Substitutions in a minibinder against cyclic pyranopterin monophosphate synthase

The binder covered a surface of cyclic pyranopterin monophosphate synthase made up of a helix, the lysine-bearing loop before it and the edge of a neighbouring strand. Every structure and outcome described here was predicted computationally, and none was measured.

Target sequence: MLTHIDTNGNAQMVDITEKNITQRLALATGLINMKYETLSLIQSQGHKKGDVLTVAKIAGIQAAKNTSNLIPLCHPISITGIEINFIIDMSASSITCTAKVECAGQTGVEMEALAAVSICLLTIYDMCKAVDRGMCISEIKLLEKSGGKAGDWMAR

The starting design, a 66-residue minibinder, had this sequence: GGSFSNLKFRLNDNTDLTPKELIEVARKFIKELEEDPESTGYSPEELKRLIRFLENFIDDLEKELQ

Structure prediction before any mutation:
Amino acid sequence: MLTHIDTNGNAQMVDITEKNITQRLALATGLINMKYETLSLIQSQGHKKGDVLTVAKIAGIQAAKNTSNLIPLCHPISITGIEINFIIDMSASSITCTAKVECAGQTGVEMEALAAVSICLLTIYDMCKAVDRGMCISEIKLLEKSGGKAGDWMAR
Amino acid sequence: GGSFSNLKFRLNDNTDLTPKELIEVARKFIKELEEDPESTGYSPEELKRLIRFLENFIDDLEKELQ
Repeated sequence: MLTHIDTNGNAQMVDITEKNITQRLALATGLINMKYETLSLIQSQGHKKGDVLTVAKIAGIQAAKNTSNLIPLCHPISITGIEINFIIDMSASSITCTAKVECAGQTGVEMEALAAVSICLLTIYDMCKAVDRGMCISEIKLLEKSGGKAGDWMAR
Repeated sequence: GGSFSNLKFRLNDNTDLTPKELIEVARKFIKELEEDPESTGYSPEELKRLIRFLENFIDDLEKELQ
């Protein structure tokens, strides 16, 4: 137990009861642009072996679970839910990834959501780079967070 | 249950996958990659790495289910 001031006026333990266990949520997004033919290939293989998007989702789940191993100031967090979705836009030749991460804990899951999106998109890049080295990952950002002591937040 | 037992993996059709079902998806992927590796378009080294990653993912999920 950390306290602030002892009877001699010295600083001591900080009050850790500030951080309550609450239901925490974060939603992140990111974009990967590619050639039309690359995206067509991904779409045509969506239900077959070598399914890029399913592999990317698995990689994103693993990244969210292991974020504290990659981001030095992140604490280990027990995630209670992960939802990863892709939106394919053939006219823009892009895939949008969203990651919604949930936990019951004392800290938020924003970094876990951002890491999930980032690794999903890197996995798509890695698996398709033989046919398209010009793919571009962009617009990785937090869309919303909720349930923390600082309150809810949403991107404009 | 444990922290991972409540984890949901959602597909585009809004069907939730339990951790056990996600393990089954990953195992099926490994089997498909092994049965016809030349049809994947990936090199033997790339396939070996992908299969290793999927095996490690399965192991992590199995440990959390125990």

In the first variant, binder glutamate 32, which lay against target Lys49, was changed to phenylalanine. This was predicted to impair binding. No reliable pose emerged, perhaps because a flexible acid suited the lysine better than a rigid ring.

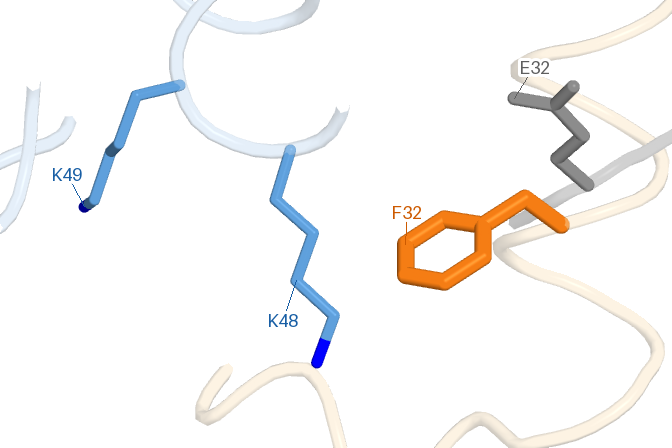
Glutamate 32 to phenylalanine, with the old side chain gray, the new one orange, and target Lys48 and Lys49 blue. Dashes in these pictures mark polar contacts in a single prediction; the discussion ignores those that don't recur across predictions.

Binder asparagine 12, a loop residue grazing target Lys57, Asn85 and Phe86, became aspartate. Predicted affinity was essentially unchanged. The aspartate only brushed Lys57, probably too loosely for its charge to matter.

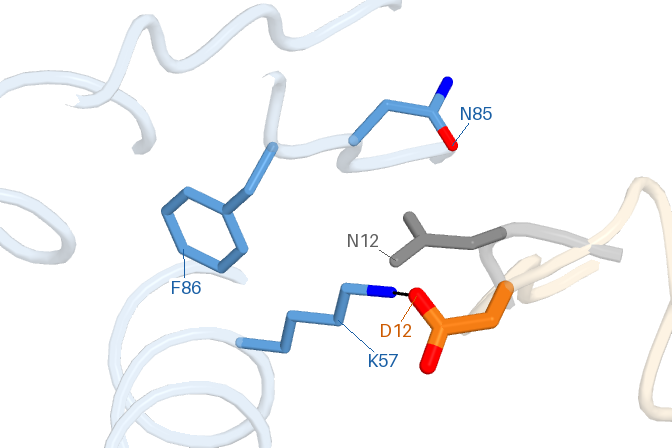
Asparagine 12 to aspartate, with target Lys57, Asn85 and Phe86.

Lysine 8 to phenylalanine altered a binder strand residue whose backbone hydrogen-bonded to that of target Ile82. The substitution was predicted to be tolerated. The pose shifted and Phe8 held no steady contact, so the contacts did not explain the neutral result.

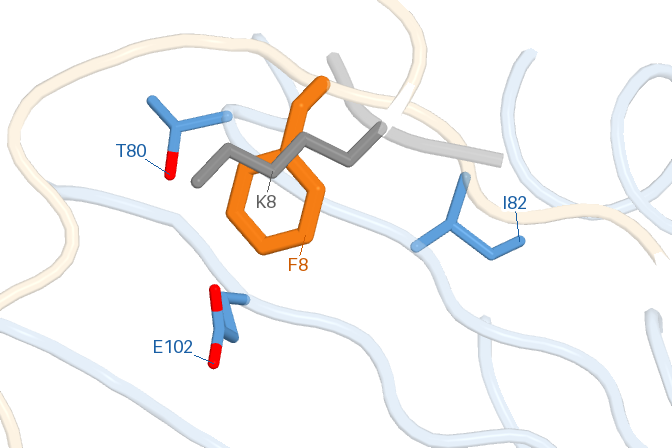
Lysine 8 to phenylalanine, with target Thr80, Ile82 and Glu102.

Valine 25, in the binder's first helix, had no consistent target contact and was changed to tyrosine. The variant was predicted to bind more tightly and became the best design so far. Tyr25 rested on target Thr54, and binder Leu7 gained a backbone hydrogen bond with target Thr80. The longer side chain apparently spanned a gap that valine could not.

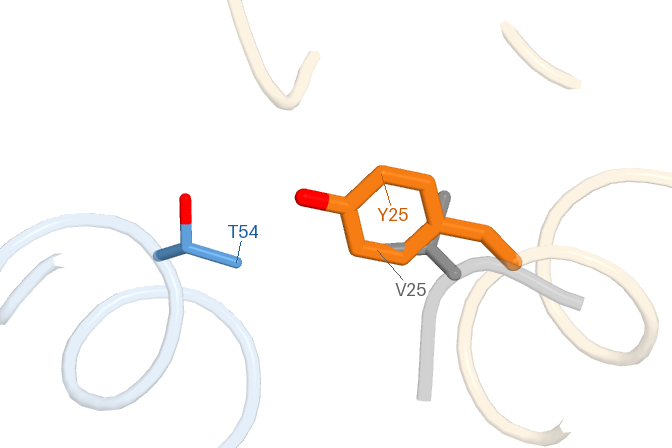
Valine 25 to tyrosine, with target Thr54.

Tyrosine 42 to leucine replaced a binder loop residue that leaned on target Met127. Predicted affinity fell sharply. The variant could not be placed with confidence, suggesting that the ring, its hydroxyl or both helped anchor this loop.

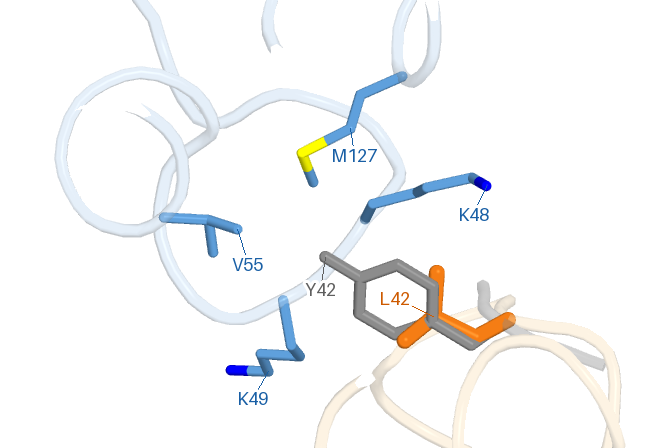
Tyrosine 42 to leucine, with the variant laid onto the earlier pose and target Lys48, Lys49, Val55 and Met127 shown.

Asparagine 56, on the binder's second helix, skimmed target Gln62 and was changed to methionine. The predicted effect was neutral. Methionine was equally peripheral. Binder Lys8 took over the backbone bond with target Thr80 from Leu7, binder Leu61 met target Lys65, and binder Arg10 lost its backbone bond to target Lys57; these changes may have offset one another.

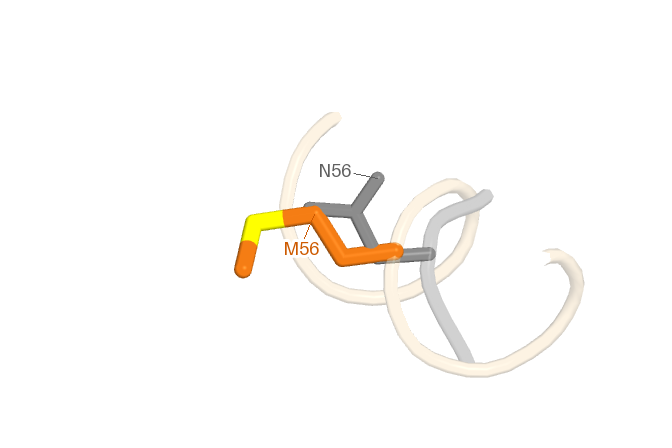
Asparagine 56 to methionine, with no target residue near enough to draw.

Binder leucine 11 lay against target Lys57 and hydrogen-bonded to it through its backbone. Changing it to lysine was predicted to be damaging. No dependable pose was found, plausibly because a nonpolar contact had been exchanged for a positive charge beside another.

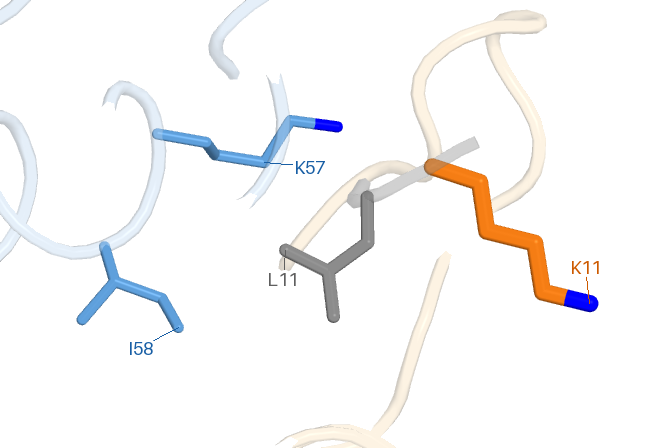
Leucine 11 to lysine, with target Lys57 and Ile58.

Leucine 50 to methionine concerned the binder's second helix where it met target Val55. Predicted binding stayed about level. Methionine kept the contact, so either nonpolar side chain seemed adequate.

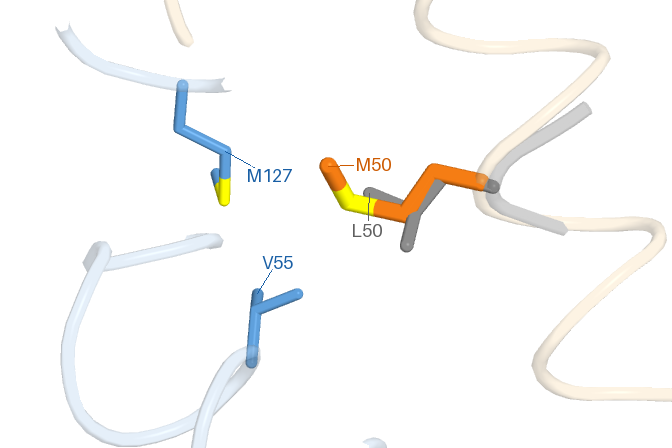
Leucine 50 to methionine, with target Val55 and Met127.

The next variant combined leucine 7 to histidine with leucine 11 to glutamate. Binder Leu7 had covered target Thr80, Gly81 and Ile82, with a backbone bond to Thr80, while Leu11 had touched target Lys57. The pair was predicted to impair binding. In a shifted pose, His7 met target Ile88, Glu11 had no stable partner, and binder Asp16 approached the like-charged target Glu102. Binder Phe9 left target Ile61, and the salt bridge from binder Arg10 to target Glu83 broke. Neither substitution could be blamed alone, although both charged replacements for Leu11 had now appeared in poorer designs.

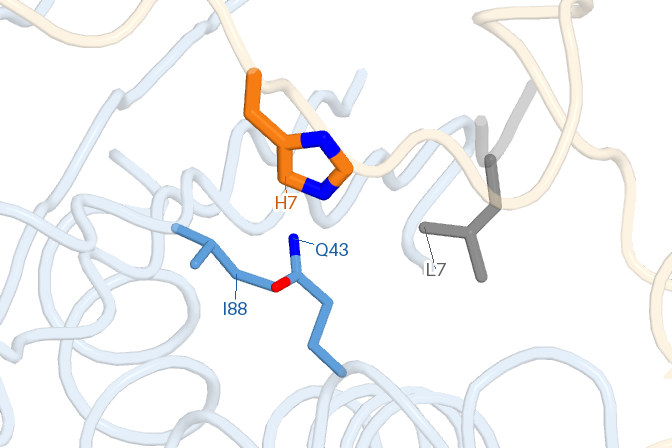
Leucine 7 to histidine, with the old binder laid onto the new pose and target Gln43 and Ile88 shown.

Binder leucine 7, still lying along target Thr80 to Ile82, was then changed to threonine. Predicted affinity rose greatly, making this the best design so far. The pose shifted, and Thr7 hydrogen-bonded to the backbone of target Ile79 while touching Ile79, Thr80 and Gly81. Binder Gly1, Gly2 and Ser3 gained backbone bonds to target Asn69, Lys65 and Ile77, respectively, though binder Arg10 lost target Lys57 and binder Phe53 lost target Gln62. A short side chain with a hydroxyl probably suited the exposed strand edge and let the binder's N-terminus settle.

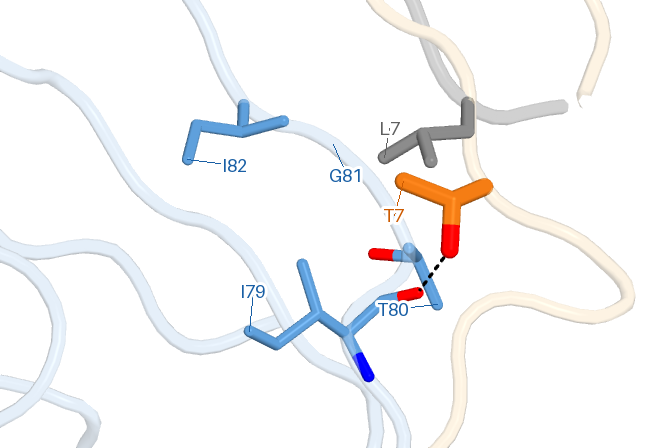
Leucine 7 to threonine, with target Ile79, Thr80, Gly81 and Ile82.

Phenylalanine 9, on the binder strand, sat against target Ile61 and Ile82 and was changed to valine. The predicted effect was negative. Valine reached both isoleucines and binder Phe29 gained target Ile58, but the new N-terminal backbone bonds disappeared. The full ring may have helped position the neighbouring chain.

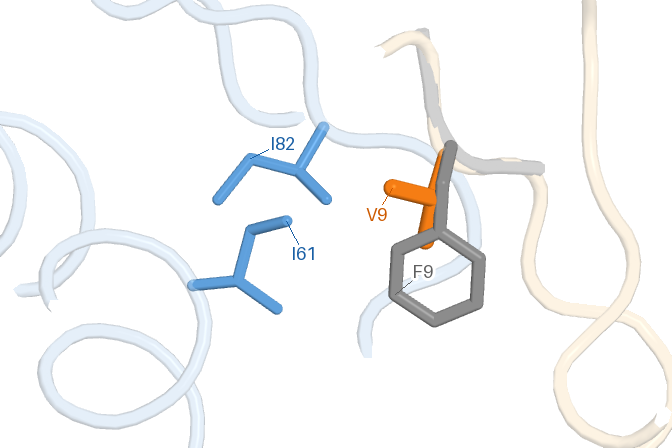
Phenylalanine 9 to valine, with target Ile61 and Ile82.

Leucine 33 to isoleucine changed a residue of the binder's first helix that only grazed target Lys49 and Gly50. It was predicted to improve binding and was carried forward. Ile33 settled against Gly50, and binder Leu11 gained packing against target Lys57. Branching nearer the backbone perhaps fitted the glycine-containing loop more closely.

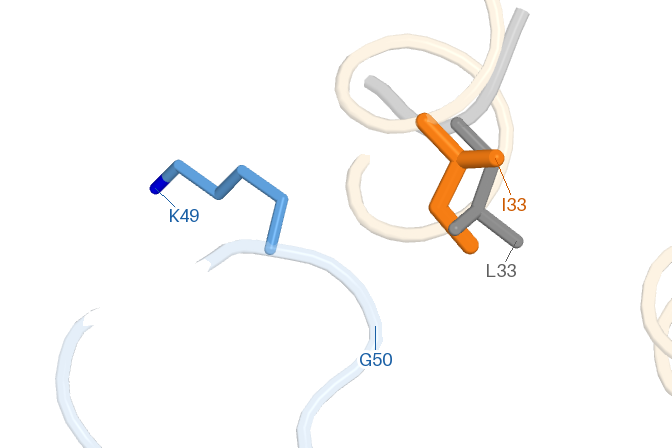
Leucine 33 to isoleucine, with target Lys49 and Gly50.

Phenylalanine 9 to tyrosine was paired with serine 39 to glutamate. Binder Phe9 had contacted target Ile61 and Ile82, and Ser39 had brushed target Lys48. This variant was predicted to bind more weakly. Tyr9 kept both isoleucines and hydrogen-bonded to target Lys65, Glu39 remained marginal, and binder Phe53 regained target Gln62. The N-terminal backbone bonds were lost, however. The added hydroxyl may have disturbed that segment, but its effect was not isolated.

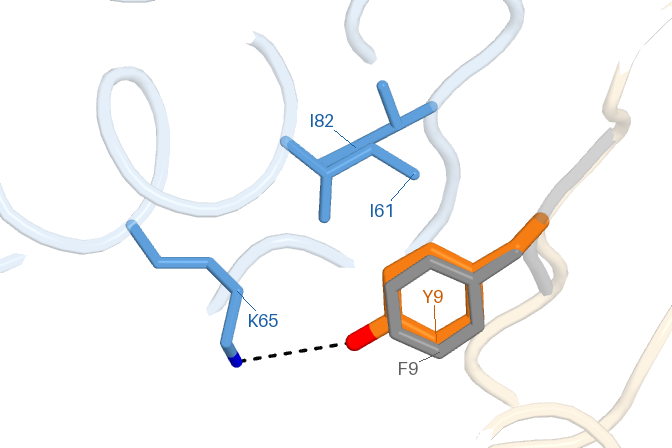
Phenylalanine 9 to tyrosine, with target Ile61, Lys65 and Ile82.

Lysine 8 to arginine came together with proline 19 to valine. Binder Lys8 had paired through its backbone with target Thr80 and Ile82, whereas Pro19, in the first helix, had no lasting contact. The combination was predicted to be advantageous and became the best design so far. Arg8 kept the pairing and Val19 stayed clear of the target. Binder Ser3 traded packing for a hydrogen bond with target Ser78, binder Phe4 reached target Ile82, and binder Ser5 formed a backbone bond with target Ile79, while the Arg10 salt bridge to target Glu83 was lost. Closer pairing along the strand edge may explain the gain, which could not be assigned to either substitution.

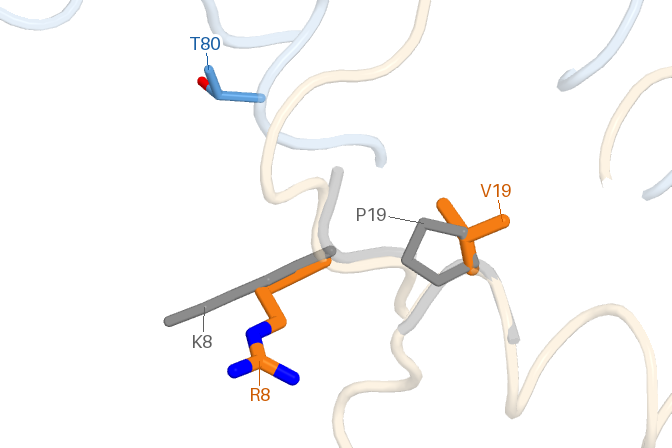
Lysine 8 to arginine and proline 19 to valine, with target Thr80.

Glycine 1 to proline was combined with phenylalanine 9 to tyrosine. The backbone of binder Gly1 had bonded to target Asn69, and Phe9 had rested on target Ile61 and Ile82. A large fall in affinity was predicted. Tyr9 again kept the isoleucines and bonded to target Lys65, but Pro1 made no steady contact, and binder Gly2 and Ser3 lost bonds to target Lys65, Ile77 and Ser78. Proline's rigidity, the tyrosine hydroxyl or both may have dislodged the N-terminus.

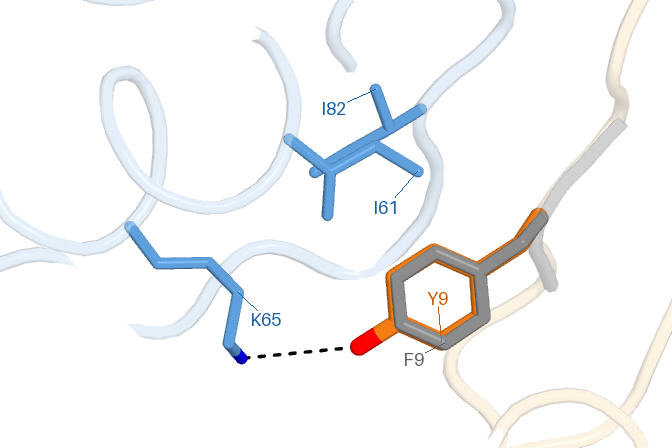
Phenylalanine 9 to tyrosine, with target Ile61, Lys65 and Ile82.

Aspartate 36 to histidine accompanied phenylalanine 57 to valine. Binder Asp36 had no regular contact by then, while Phe57 spanned target Ile58, Ile61 and Gln62. The predicted effect was strongly negative. His36 found no partner and Val57 no longer reached Ile61. Binder Ser3, Ser5 and Thr40 also lost interactions with target Ser78, Ile79 and Lys49, respectively. Reduced coverage of the target helix was a likely cause, though the histidine could have contributed.

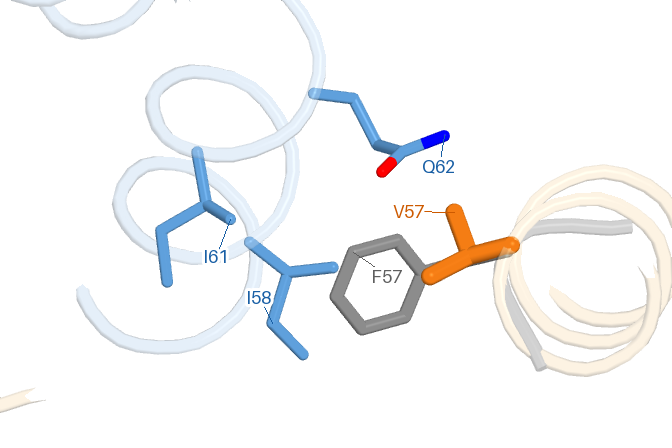
Phenylalanine 57 to valine, with target Ile58, Ile61 and Gln62.

The best design overall carried leucine 7 to threonine, lysine 8 to arginine, proline 19 to valine, valine 25 to tyrosine and leucine 33 to isoleucine. It was predicted to bind far more tightly than the starting design, with a confidently modelled interface.

Final sequence: GGSFSNTRFRLNDNTDLTVKELIEYARKFIKEIEEDPESTGYSPEELKRLIRFLENFIDDLEKELQ

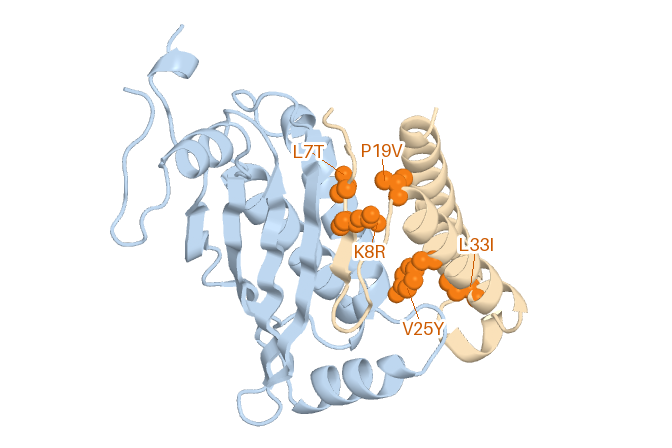
The whole final complex, with the target pale blue, the binder pale orange and side chains that differ from the start as orange spheres.

The predictions favored a binder whose N-terminus and strand hydrogen-bonded along target Ile77 to Ile84, helped by a small hydroxyl-bearing residue at binder position 7. The target helix called for large, mostly nonpolar binder side chains: Phe9 and Phe57 on Ile61, Tyr25 on Thr54, Leu11 on Lys57, and leucine or methionine at position 50 on Val55. Binder Phe4, Phe29, Phe53 and Leu54 completed that cover, and binder Glu64 formed a salt bridge with target Lys65. Around target Lys49, Gly50 and Met127, the preferred binder residues were Glu32, Ile33 and Tyr42, which also hydrogen-bonded to the Gly50 backbone.

The predictions argued against shrinking the binder's rings at positions 9 and 42, a phenylalanine at 32 and a lysine at 11. On the weaker evidence of paired substitutions, they also disfavored Pro1, His7, Tyr9, Glu11 and Val57 in the binder. Above all, they favored keeping the N-terminal backbone bonds, whose loss repeatedly accompanied weaker predicted binding even when a new side-chain hydrogen bond formed.